# Reading an antibody interface with TusA, swap by swap

The target is the sulfurtransferase TusA: MEREIGKPDLEFDARGMKCPMPVIKARKYLDQLKTGQILLILADDPGAKKDFPAFCSQTGHELIASQEENGVFKFYIRKR

The starting antibody Fv, numbered sequentially along each chain: VH: QVQLQQSGPRLVRPSQTLSLTCAISGDSVSNYLYGWSWIRQSPSRGLEWLGRTYYVVSWKNDYAVSVKSRITVNPDTSRNQFTLQLNSVTPEDTALYYCARERYSDEPPSGVVSDYWGQGTLVTVSS VL: QSALTQPASVSGSPGQSITISCTGTSSDVGGYGTVNWYQQHPDKAPKVLLYENSKRASGVSSRFSGSKSGNTASLTISGLQAEDQADYHCSSSPDVSVTVFGGGTKLTVL

Folding the sequences together gives this model.
């Protein structure tokens, strides 16, 4: 269980999108954010479970939390 | 502007591997906005999409079911190109082969369009 | 063979409008997949005309328009000109992971 993170600065609903769309658009949203701001991503493509942790590791953005409930994945990413 | 330049042999023997190269200028094969695909054309089948390679967080591939067991599409970032390898060819693989850049839609619904094409390479598979 | 059905040929006279159909299923043309249209002159690579059902590619004349209804997409060419004589292909990417093409349509300008 992840601790409560507070409100994100931007929410991106990627439900209904398939690889590679969620990550492409997440990159665009993170480019718009300032260092320290938080993007929340909602996804339901199973590939997102591997793709977003790998994306954060590769880019240096911080994956603060990931949650899964009823087939919906939530990723809280802090802009580096 | 973006240009795709193809190269490779024009004659391949049955059971051998067909190998083609597509060199990219004006863009990067590792640009996450684009996919890089191979498409072939023959009188009997028309245009047939074969597969792609693309980079998002890692290199990934998608392949058409009809060729999935025989095809590999690989990037070469050092030379800014991508390749097609099609194993165990038969005369039915004789076709005009194109490489193409694929652009993903910005918004739902999801879509892919081939917006730049190579010049084409006619490959004959014959004894 | 081809996943999408196009007429094998269509013809028209200069100045007329013609329409080329592309029929698929509820899982490609009729669903959430988008339809693209390509023009191909003899001995040339295909060139994108329309994408995302109806958006014109850069430099493409407004004489080319696209629509879809149900499981059928349509390319309409108004003010037909001699240089419009070419092959026309539709495509769809029903789940982004694969792309399927129509069989192609040869347009003859009389």
């Amino acid at each position: 269980m992840e601790r409560e993170i507070g409100k994100p600065d931007l929410e991106f609903d990627a439900r209904g999108m398939k690889c590679p769309m969620p990550v492409i658009k997440a990159r665009k949203y993170l480019d718009q954010l300032k260092t320290g701001q938080i993007l929340l991503i909602l996804a339901d493509d199973p590939g997102a479970k591997k793709d977003f942790p790998a994306f954060c590791s590769q880019t240096g953005h911080e994956l603060i939390a990931s949650q899964e409930e009823n087939g919906v994945f939530k990723f809280y990413i802090r802009k580096r | 502007q973006v240009q795709l330049q193809q190269s490779g042999p024009r004659l391949v023997r049955p059971s051998q591997t067909l190998s083609l190269t597509c060199a990219i200028s004006g863009d990067s094969v590792s640009n996450y906005l684009y996919g890089w695909s191979w498409i072939r054309q023959s009188p009997s089948r028309g245009l047939e999409w074969l597969g792609r390679t693309y980079y998002v967080v890692s290199w990934k591939n998608d392949y058409a079911v009809s060729v999935k067991s025989r095809i590999t599409v690989n990037p070469d970032t050092s030379r800014n190109q991508f390749t097609l390898q099609l194993n165990s060819v038969t005369p039915e693989d004789t076709a005009l082969y194109y490489c193409a850049r694929e652009r993903y839609s910005d918004e739902p619904p999801s879509g892919v369009v081939s917006d730049y094409w190579g010049q084409g390479t006619l490959v004959t598979v014959s004894s | 063979q081809s996943a999408l059905t196009q007429p094998a040929s269509v013809s028209g006279s200069p100045g007329q409008s013609i329409t080329i159909s592309c029929t698929g299923t509820s899982s490609d043309v009729g669903g959430y997949g988008t339809v693209n249209w390509y023009q191909q002159h003899p001995d040339k690579a295909p060139k994108v005309l329309l994408y995302e059902n109806s958006k014109r590619a850069s430099g493409v004349s407004s004489r080319f328009s696209g629509s879809k209804s149900g499981n059928t997409a349509s390319l309409t060419i108004s003010g037909l000109q001699a240089e419009d004589q070419a092959d026309y292909h539709c495509s769809s990417s029903p789940d982004v992971s694969v792309t399927v093409f129509g069989g192609g349509t040869k347009l003859t300008v009389l």

All structures and binding effects here are computed, so however plausible they look, none has been measured.

## The heavy-chain aromatics and the CDR-H2 tip

Trial 1 makes the swaps H:Y32H, H:Y55F and H:Y104R (H: and L: mark the heavy and light chains; unprefixed residues are TusA's). H:Tyr32 rests against Ile24 and Arg27, H:Tyr55 hydrogen-bonds to Gln58, and H:Tyr104 covers Pro20 and Ile24. Predicted binding is sharply reduced from the starting baseline. No reliable pose emerges, though arginine seems a poor partner for a nonpolar patch bordered by positive charges.

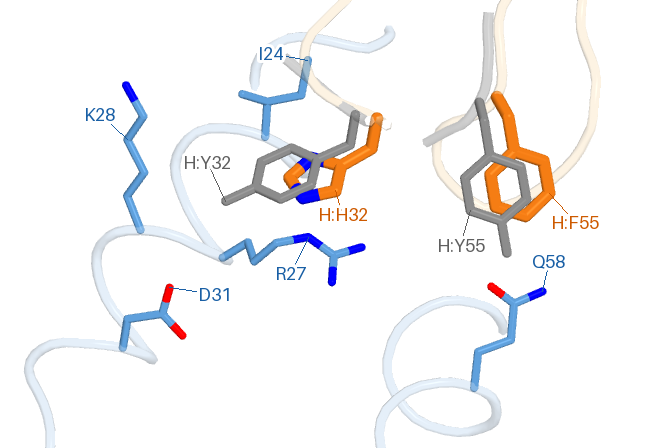
H:Y32H and H:Y55F near Ile24, Arg27 and Gln58, with old side chains gray, new ones orange and target residues blue. Only one of the repeated predictions is pictured each time, with dashes for its possible hydrogen bonds; the text counts only contacts that most of the models share.

Trial 2 pairs H:Y32M with H:V57W. The tyrosine touches Ile24 and Arg27, while H:Val57 sits against Ala54 and Phe55, its backbone hydrogen-bonded to Gln58. The pair greatly reduces predicted binding. The new contacts are uncertain, but tryptophan may be too bulky to lie so close to the target helix.

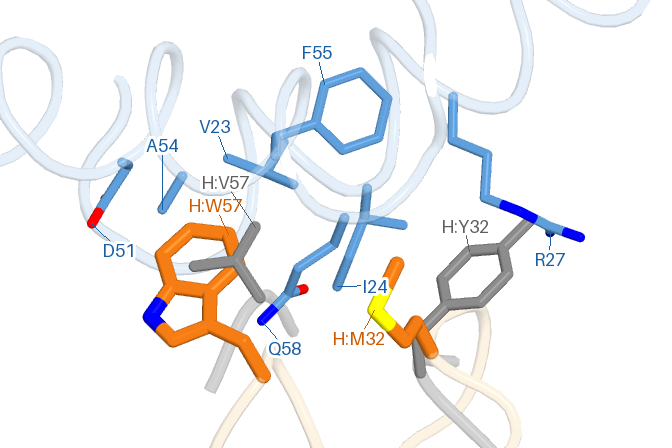
H:V57W and H:Y32M with Ile24, Arg27, Ala54 and Phe55.

In trial 3, H:Y54M replaces a ring lying on Cys19 and Pro20, and H:V57K replaces the valine beside Ala54 and Phe55. Predicted binding is again much reduced, and the antibody cannot be placed with confidence. Losing a flat packing surface and putting a charge against nonpolar residues could both be costly.

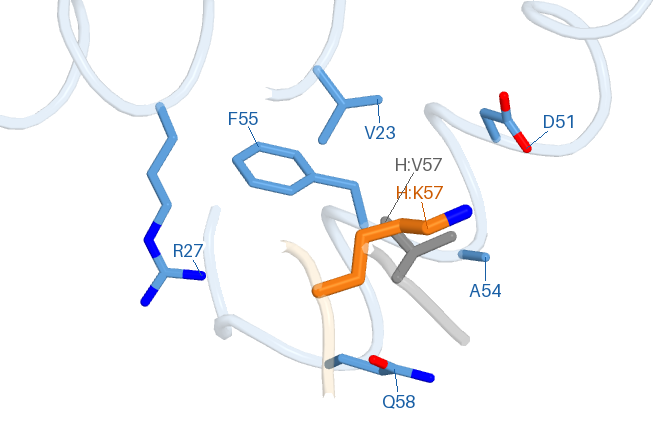
H:V57K beside Asp51, Ala54, Phe55 and Gln58.

Trial 4 combines H:V57A, at that same contact, with H:S105L and H:D106G. H:Ser105 grazes Met21, while H:Asp106 forms a salt bridge with Lys28 and a backbone hydrogen bond to Lys25. The result is reduced predicted binding. With no dependable structure, lost packing, lost charge pairing and a floppier CDR-H3 all remain possible causes.

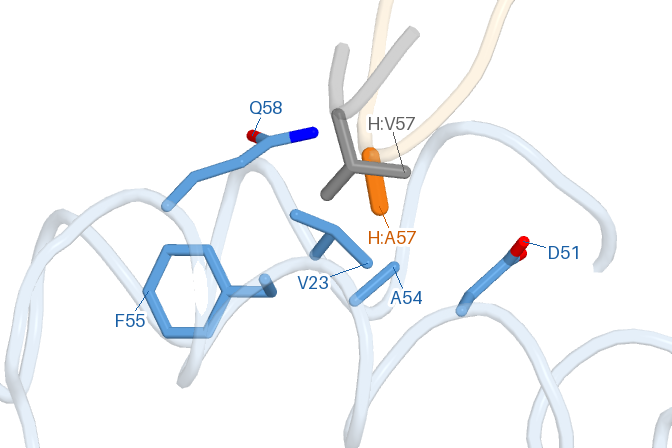
H:V57A facing Val23, Ala54 and Phe55.

Trial 5 tries H:Y54R, on the ring over Cys19 and Pro20, and H:S110L, on a serine just reaching Met21. Predicted binding is reduced, with the pose unresolved. Like methionine earlier, arginine may be a poor substitute for an aromatic face against proline.

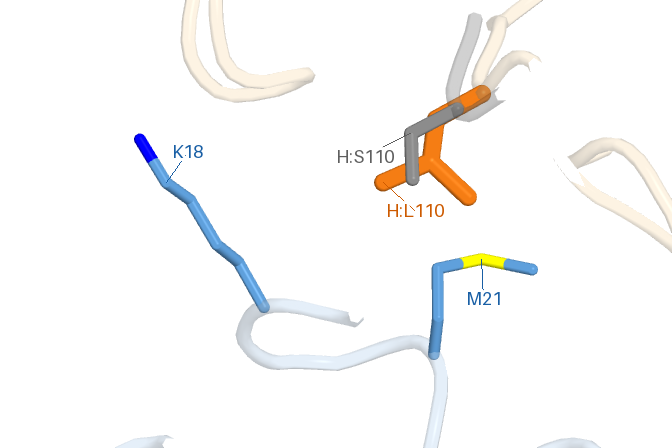
H:S110L near Lys18 and Met21.

Trial 6 brings H:V57Q, H:K60H and H:D106Y. The valine meets Ala54 and Phe55, H:Lys60 touches Cys19 and pairs with Asp51, and H:Asp106 pairs with Lys28. Together the swaps strongly reduce predicted binding. The modelled complex is too uncertain to read, but removing the charged partners of both Asp51 and Lys28 is a plausible cause.

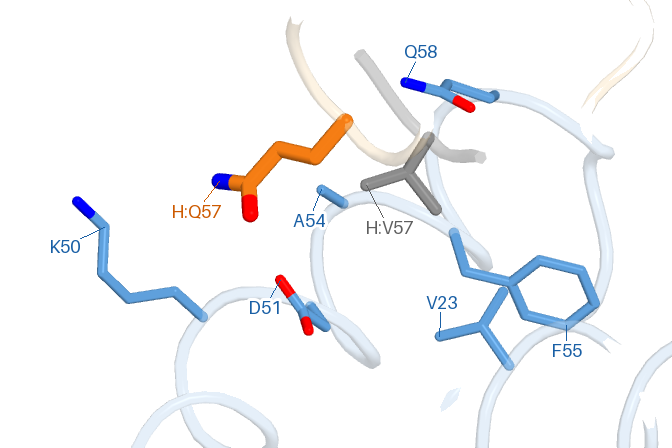
H:V57Q among Asp51, Ala54, Phe55 and Gln58.

Trial 7 introduces H:V57T, H:S110N and L:N53D. H:Val57 lies on Ala54 and Phe55, H:Ser110 skims Met21, and L:Asn53 has no lasting contact. Predicted binding is improved, and all three swaps enter the baseline.

H:Thr57, branched like valine, keeps the old contacts and adds packing and a hydrogen bond with Asp51. H:Asn110 only brushes Gly16, and L:Asp53 stays off the target. Elsewhere, L:Asp95 now meets Lys18 and L:Val96 meets Met21, while H:Pro108 leaves Met17. The gain could come from the light chain's involvement as easily as from the threonine.

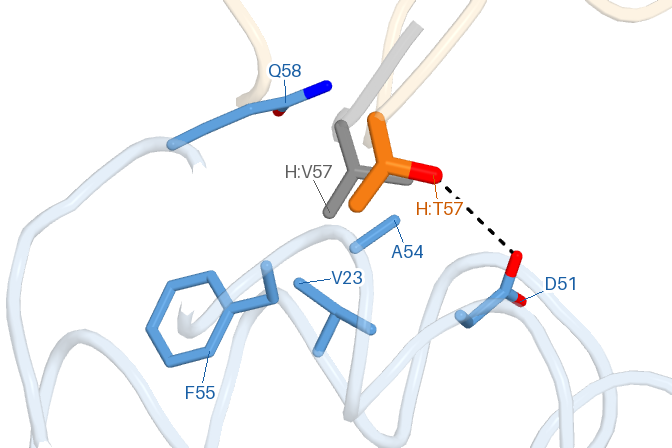
H:V57T next to Asp51, Ala54, Phe55 and Gln58.

## CDR-H1 and CDR-H3 along the Ile24 helix

Trial 8 makes H:Y32L, H:L33I and H:Y55W. In this baseline H:Tyr32 leans on Arg27, H:Leu33 grazes Ile24 and Lys28, and H:Tyr55 just reaches Gln58. This set reduces predicted binding. H:Leu32 keeps Arg27, H:Ile33 settles on Ile24 and H:Asn110 gains Met21, while H:Trp55 makes no stable contact. Since packing is gained, the contacts do not readily explain the loss.

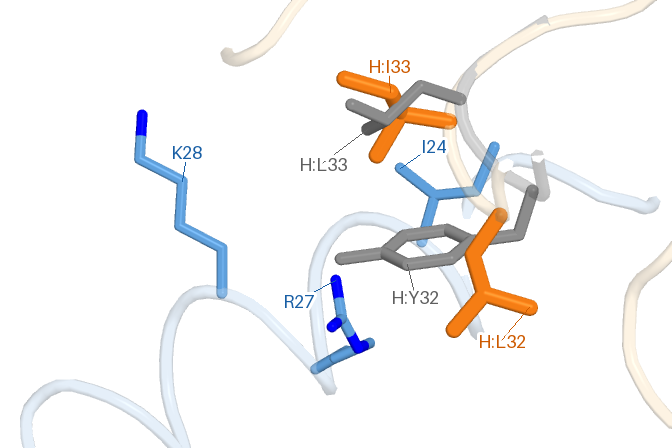
H:Y32L and H:L33I with Ile24, Arg27 and Lys28.

Trial 9 combines H:Y32D, H:Y104Q and H:D106Y. H:Tyr32 touches Arg27, H:Tyr104 spans Pro20, Met21 and Ile24, and H:Asp106 holds Lys25 and Lys28. Predicted binding is heavily reduced, and no trustworthy arrangement results. Glutamine probably covers the nonpolar patch poorly, and tyrosine cannot replace the aspartate's charge.

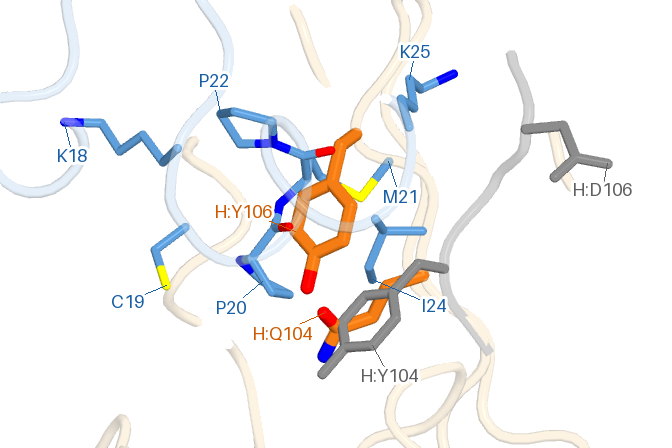
H:D106Y and H:Y104Q, laid onto the baseline pose, near Pro20, Met21, Ile24 and Lys25.

In trial 10, H:E107W replaces a glutamate lightly touching Lys25, and H:P109F replaces a proline resting on Met17. Here predicted binding is reduced. H:Trp107 packs against Tyr29 and hydrogen-bonds to it, the H:Phe109 backbone bonds to Lys25, and H:Tyr32 gains a hydrogen bond to Arg27. These additions may not repay the loss of proline's rigidity and its Met17 contact.

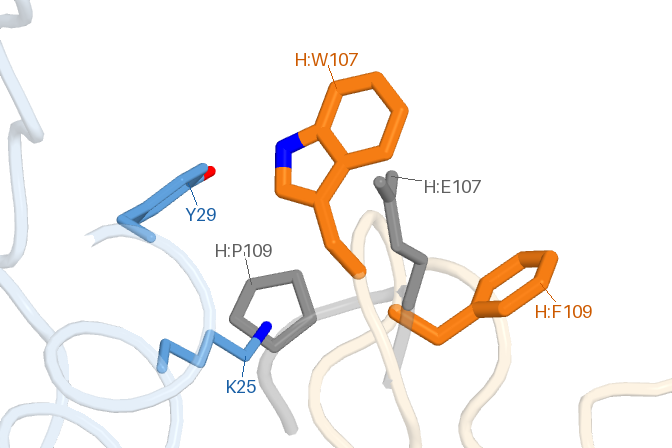
H:E107W and H:P109F near Lys25 and Tyr29, with the old binder laid onto the new pose.

## Around Cys19 and Pro20

Trial 11 pairs H:Y54F with H:P108E. The tyrosine lies over Cys19 and Pro20, whereas this proline has no persistent contact. The pair improves predicted binding and joins the baseline.

H:Phe54 keeps both contacts, suggesting that the ring matters and the hydroxyl is dispensable. H:Glu108 brushes Met21 and Lys25, and L:Val96 gains packing on Lys18. Extra negative charge may suit this lysine-rich surface, but neither swap is tested alone.

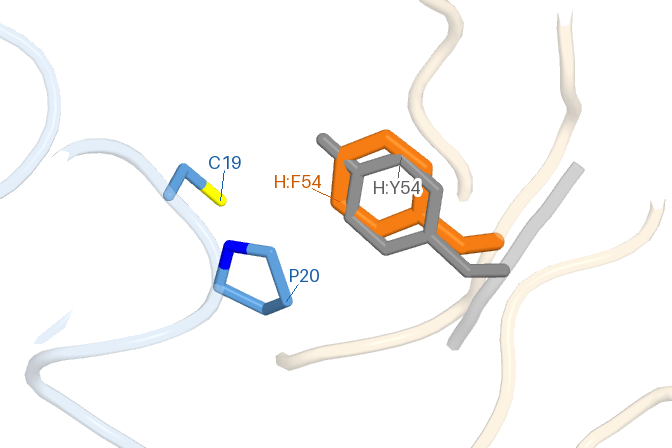
H:Y54F against Cys19 and Pro20.

Trial 12 makes H:V56Y, H:K60H and H:Y104L. H:Val56 nestles against Cys19, Pro20 and Val23, H:Lys60 meets Cys19 and Asp51, and H:Tyr104 covers Pro20, Met21 and Ile24. Predicted binding is severely reduced. Without a credible pose, one can only suspect crowding at H:56, the lost salt bridge or the missing ring at H:104.

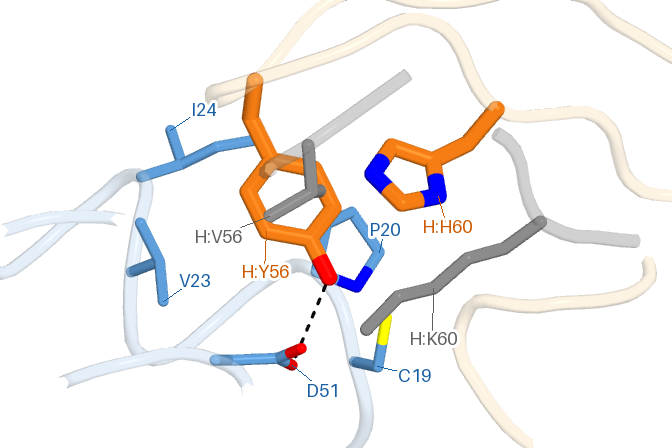
H:V56Y and H:K60H around Cys19, Pro20, Val23 and Asp51.

## The Lys25 edge and the Asp51 helix

Trial 13 tries H:Y32L, H:Y55K and H:E107D. H:Tyr32 lies along Ile24 and Arg27, while H:Tyr55 and H:Glu107 make glancing contact with Gln58 and Lys25, respectively. Predicted binding comes out reduced.

H:Leu32 shifts to Val23 and Phe55, H:Lys55 finds no steady partner, and H:Val56 gains Asp51. H:Asp107 forms a salt bridge with Lys28 and a backbone hydrogen bond to Lys25, but the backbone bonds from H:Thr57 to Gln58 and H:Asp106 to Lys25 disappear. The antibody may be seated less well overall.

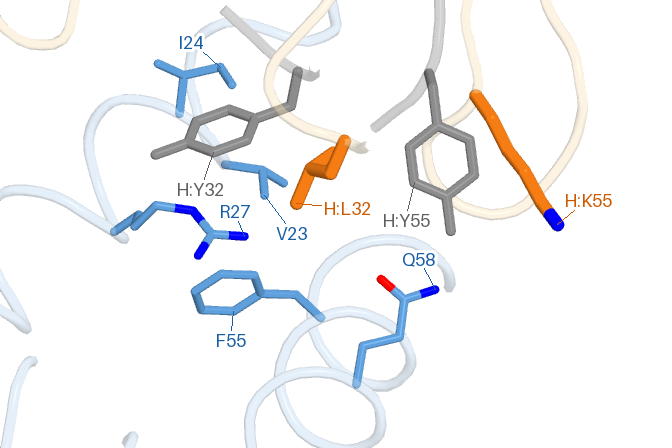
H:Y32L and H:Y55K with Val23, Arg27, Phe55 and Gln58.

Trial 14 combines H:T57V, H:E107S and L:S97T. H:Thr57 hydrogen-bonds to Asp51 and touches Ala54 and Phe55, H:Glu107 skims Lys25, and L:Ser97 grazes Lys18. Predicted binding is improved, making this the baseline.

The restored H:Val57 packs against Asp51, Ala54 and Phe55 and keeps the backbone bond to Gln58, so the hydrogen bond to Asp51 appears optional. H:Ser107 still only skims Lys25, while L:Thr97 packs against Lys18. Its extra methyl group may help, though the swaps cannot be separated.

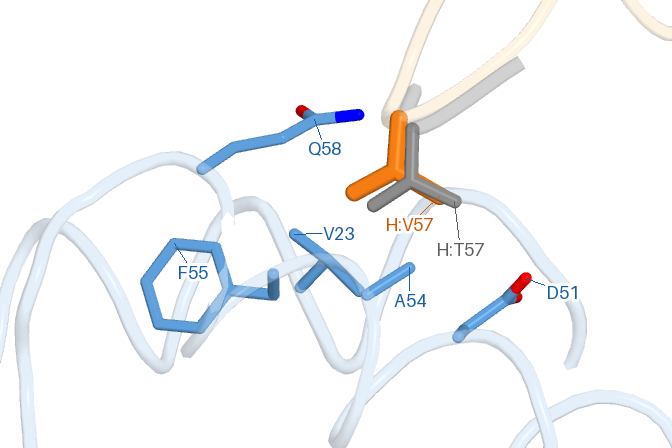
H:T57V beside Asp51, Ala54, Phe55 and Gln58.

Trial 15 applies H:V57T to the valine on Asp51, Ala54 and Phe55, and H:P109S to the proline on Met17. Predicted binding is greatly reduced.

H:Thr57 regains the Asp51 hydrogen bond but loses Phe55 and Gln58. The backbones of H:Ser107 and H:Ser109 take over Lys25 from H:Asp106, H:Val56 gains Cys19, and L:Asp95 and L:Val96 release Lys18. Since earlier baselines tolerate threonine, a CDR-H3 rearranged without its proline is the likelier cause, though unproven.

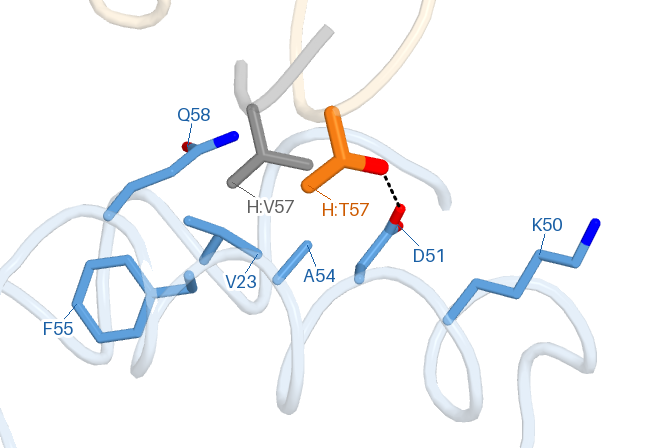
H:V57T with Val23, Asp51, Ala54, Phe55 and Gln58.

## The whole interface

The best design comes from trial 14, with predicted binding greatly improved over the start and a moderately confident modelled interface. It carries H:Y54F, H:E107S, H:P108E, H:S110N, L:N53D and L:S97T.

Its sequence: VH: QVQLQQSGPRLVRPSQTLSLTCAISGDSVSNYLYGWSWIRQSPSRGLEWLGRTFYVVSWKNDYAVSVKSRITVNPDTSRNQFTLQLNSVTPEDTALYYCARERYSDSEPNGVVSDYWGQGTLVTVSS VL: QSALTQPASVSGSPGQSITISCTGTSSDVGGYGTVNWYQQHPDKAPKVLLYEDSKRASGVSSRFSGSKSGNTASLTISGLQAEDQADYHCSSSPDVTVTVFGGGTKLTVL

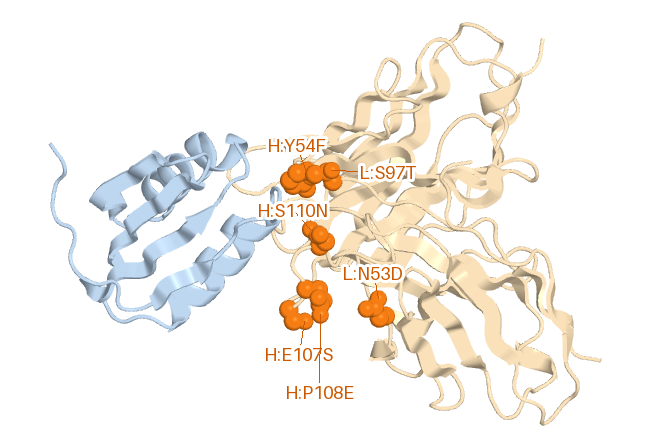
The final complex, with TusA pale blue, the antibody pale orange and side chains that differ from the start as orange spheres.

The predictions favor aromatic cover around Pro20: phenylalanine or tyrosine at H:54 over Cys19 and Pro20, H:Tyr104 across Pro20, Met21 and Ile24, and H:Tyr32 along Ile24 and Arg27. They favor small branched residues at the CDR-H2 tip, with H:Val56 on Pro20 and Val23, and valine or threonine at H:57 against Ala54 and Phe55, its backbone bonded to Gln58.

Around that core, the favored design pairs H:Lys60 with Asp51, bonds the H:Asp106 backbone to Lys25, rests H:Pro109 on Met17, and gathers L:Asp95, L:Val96 and L:Thr97 around Lys18. Because every swap comes with others, these preferences are inferences. They argue against long or bulky residues at the CDR-H2 tip, stripping the core rings, neutralizing H:Lys60 or H:Asp106, and replacing H:Pro109.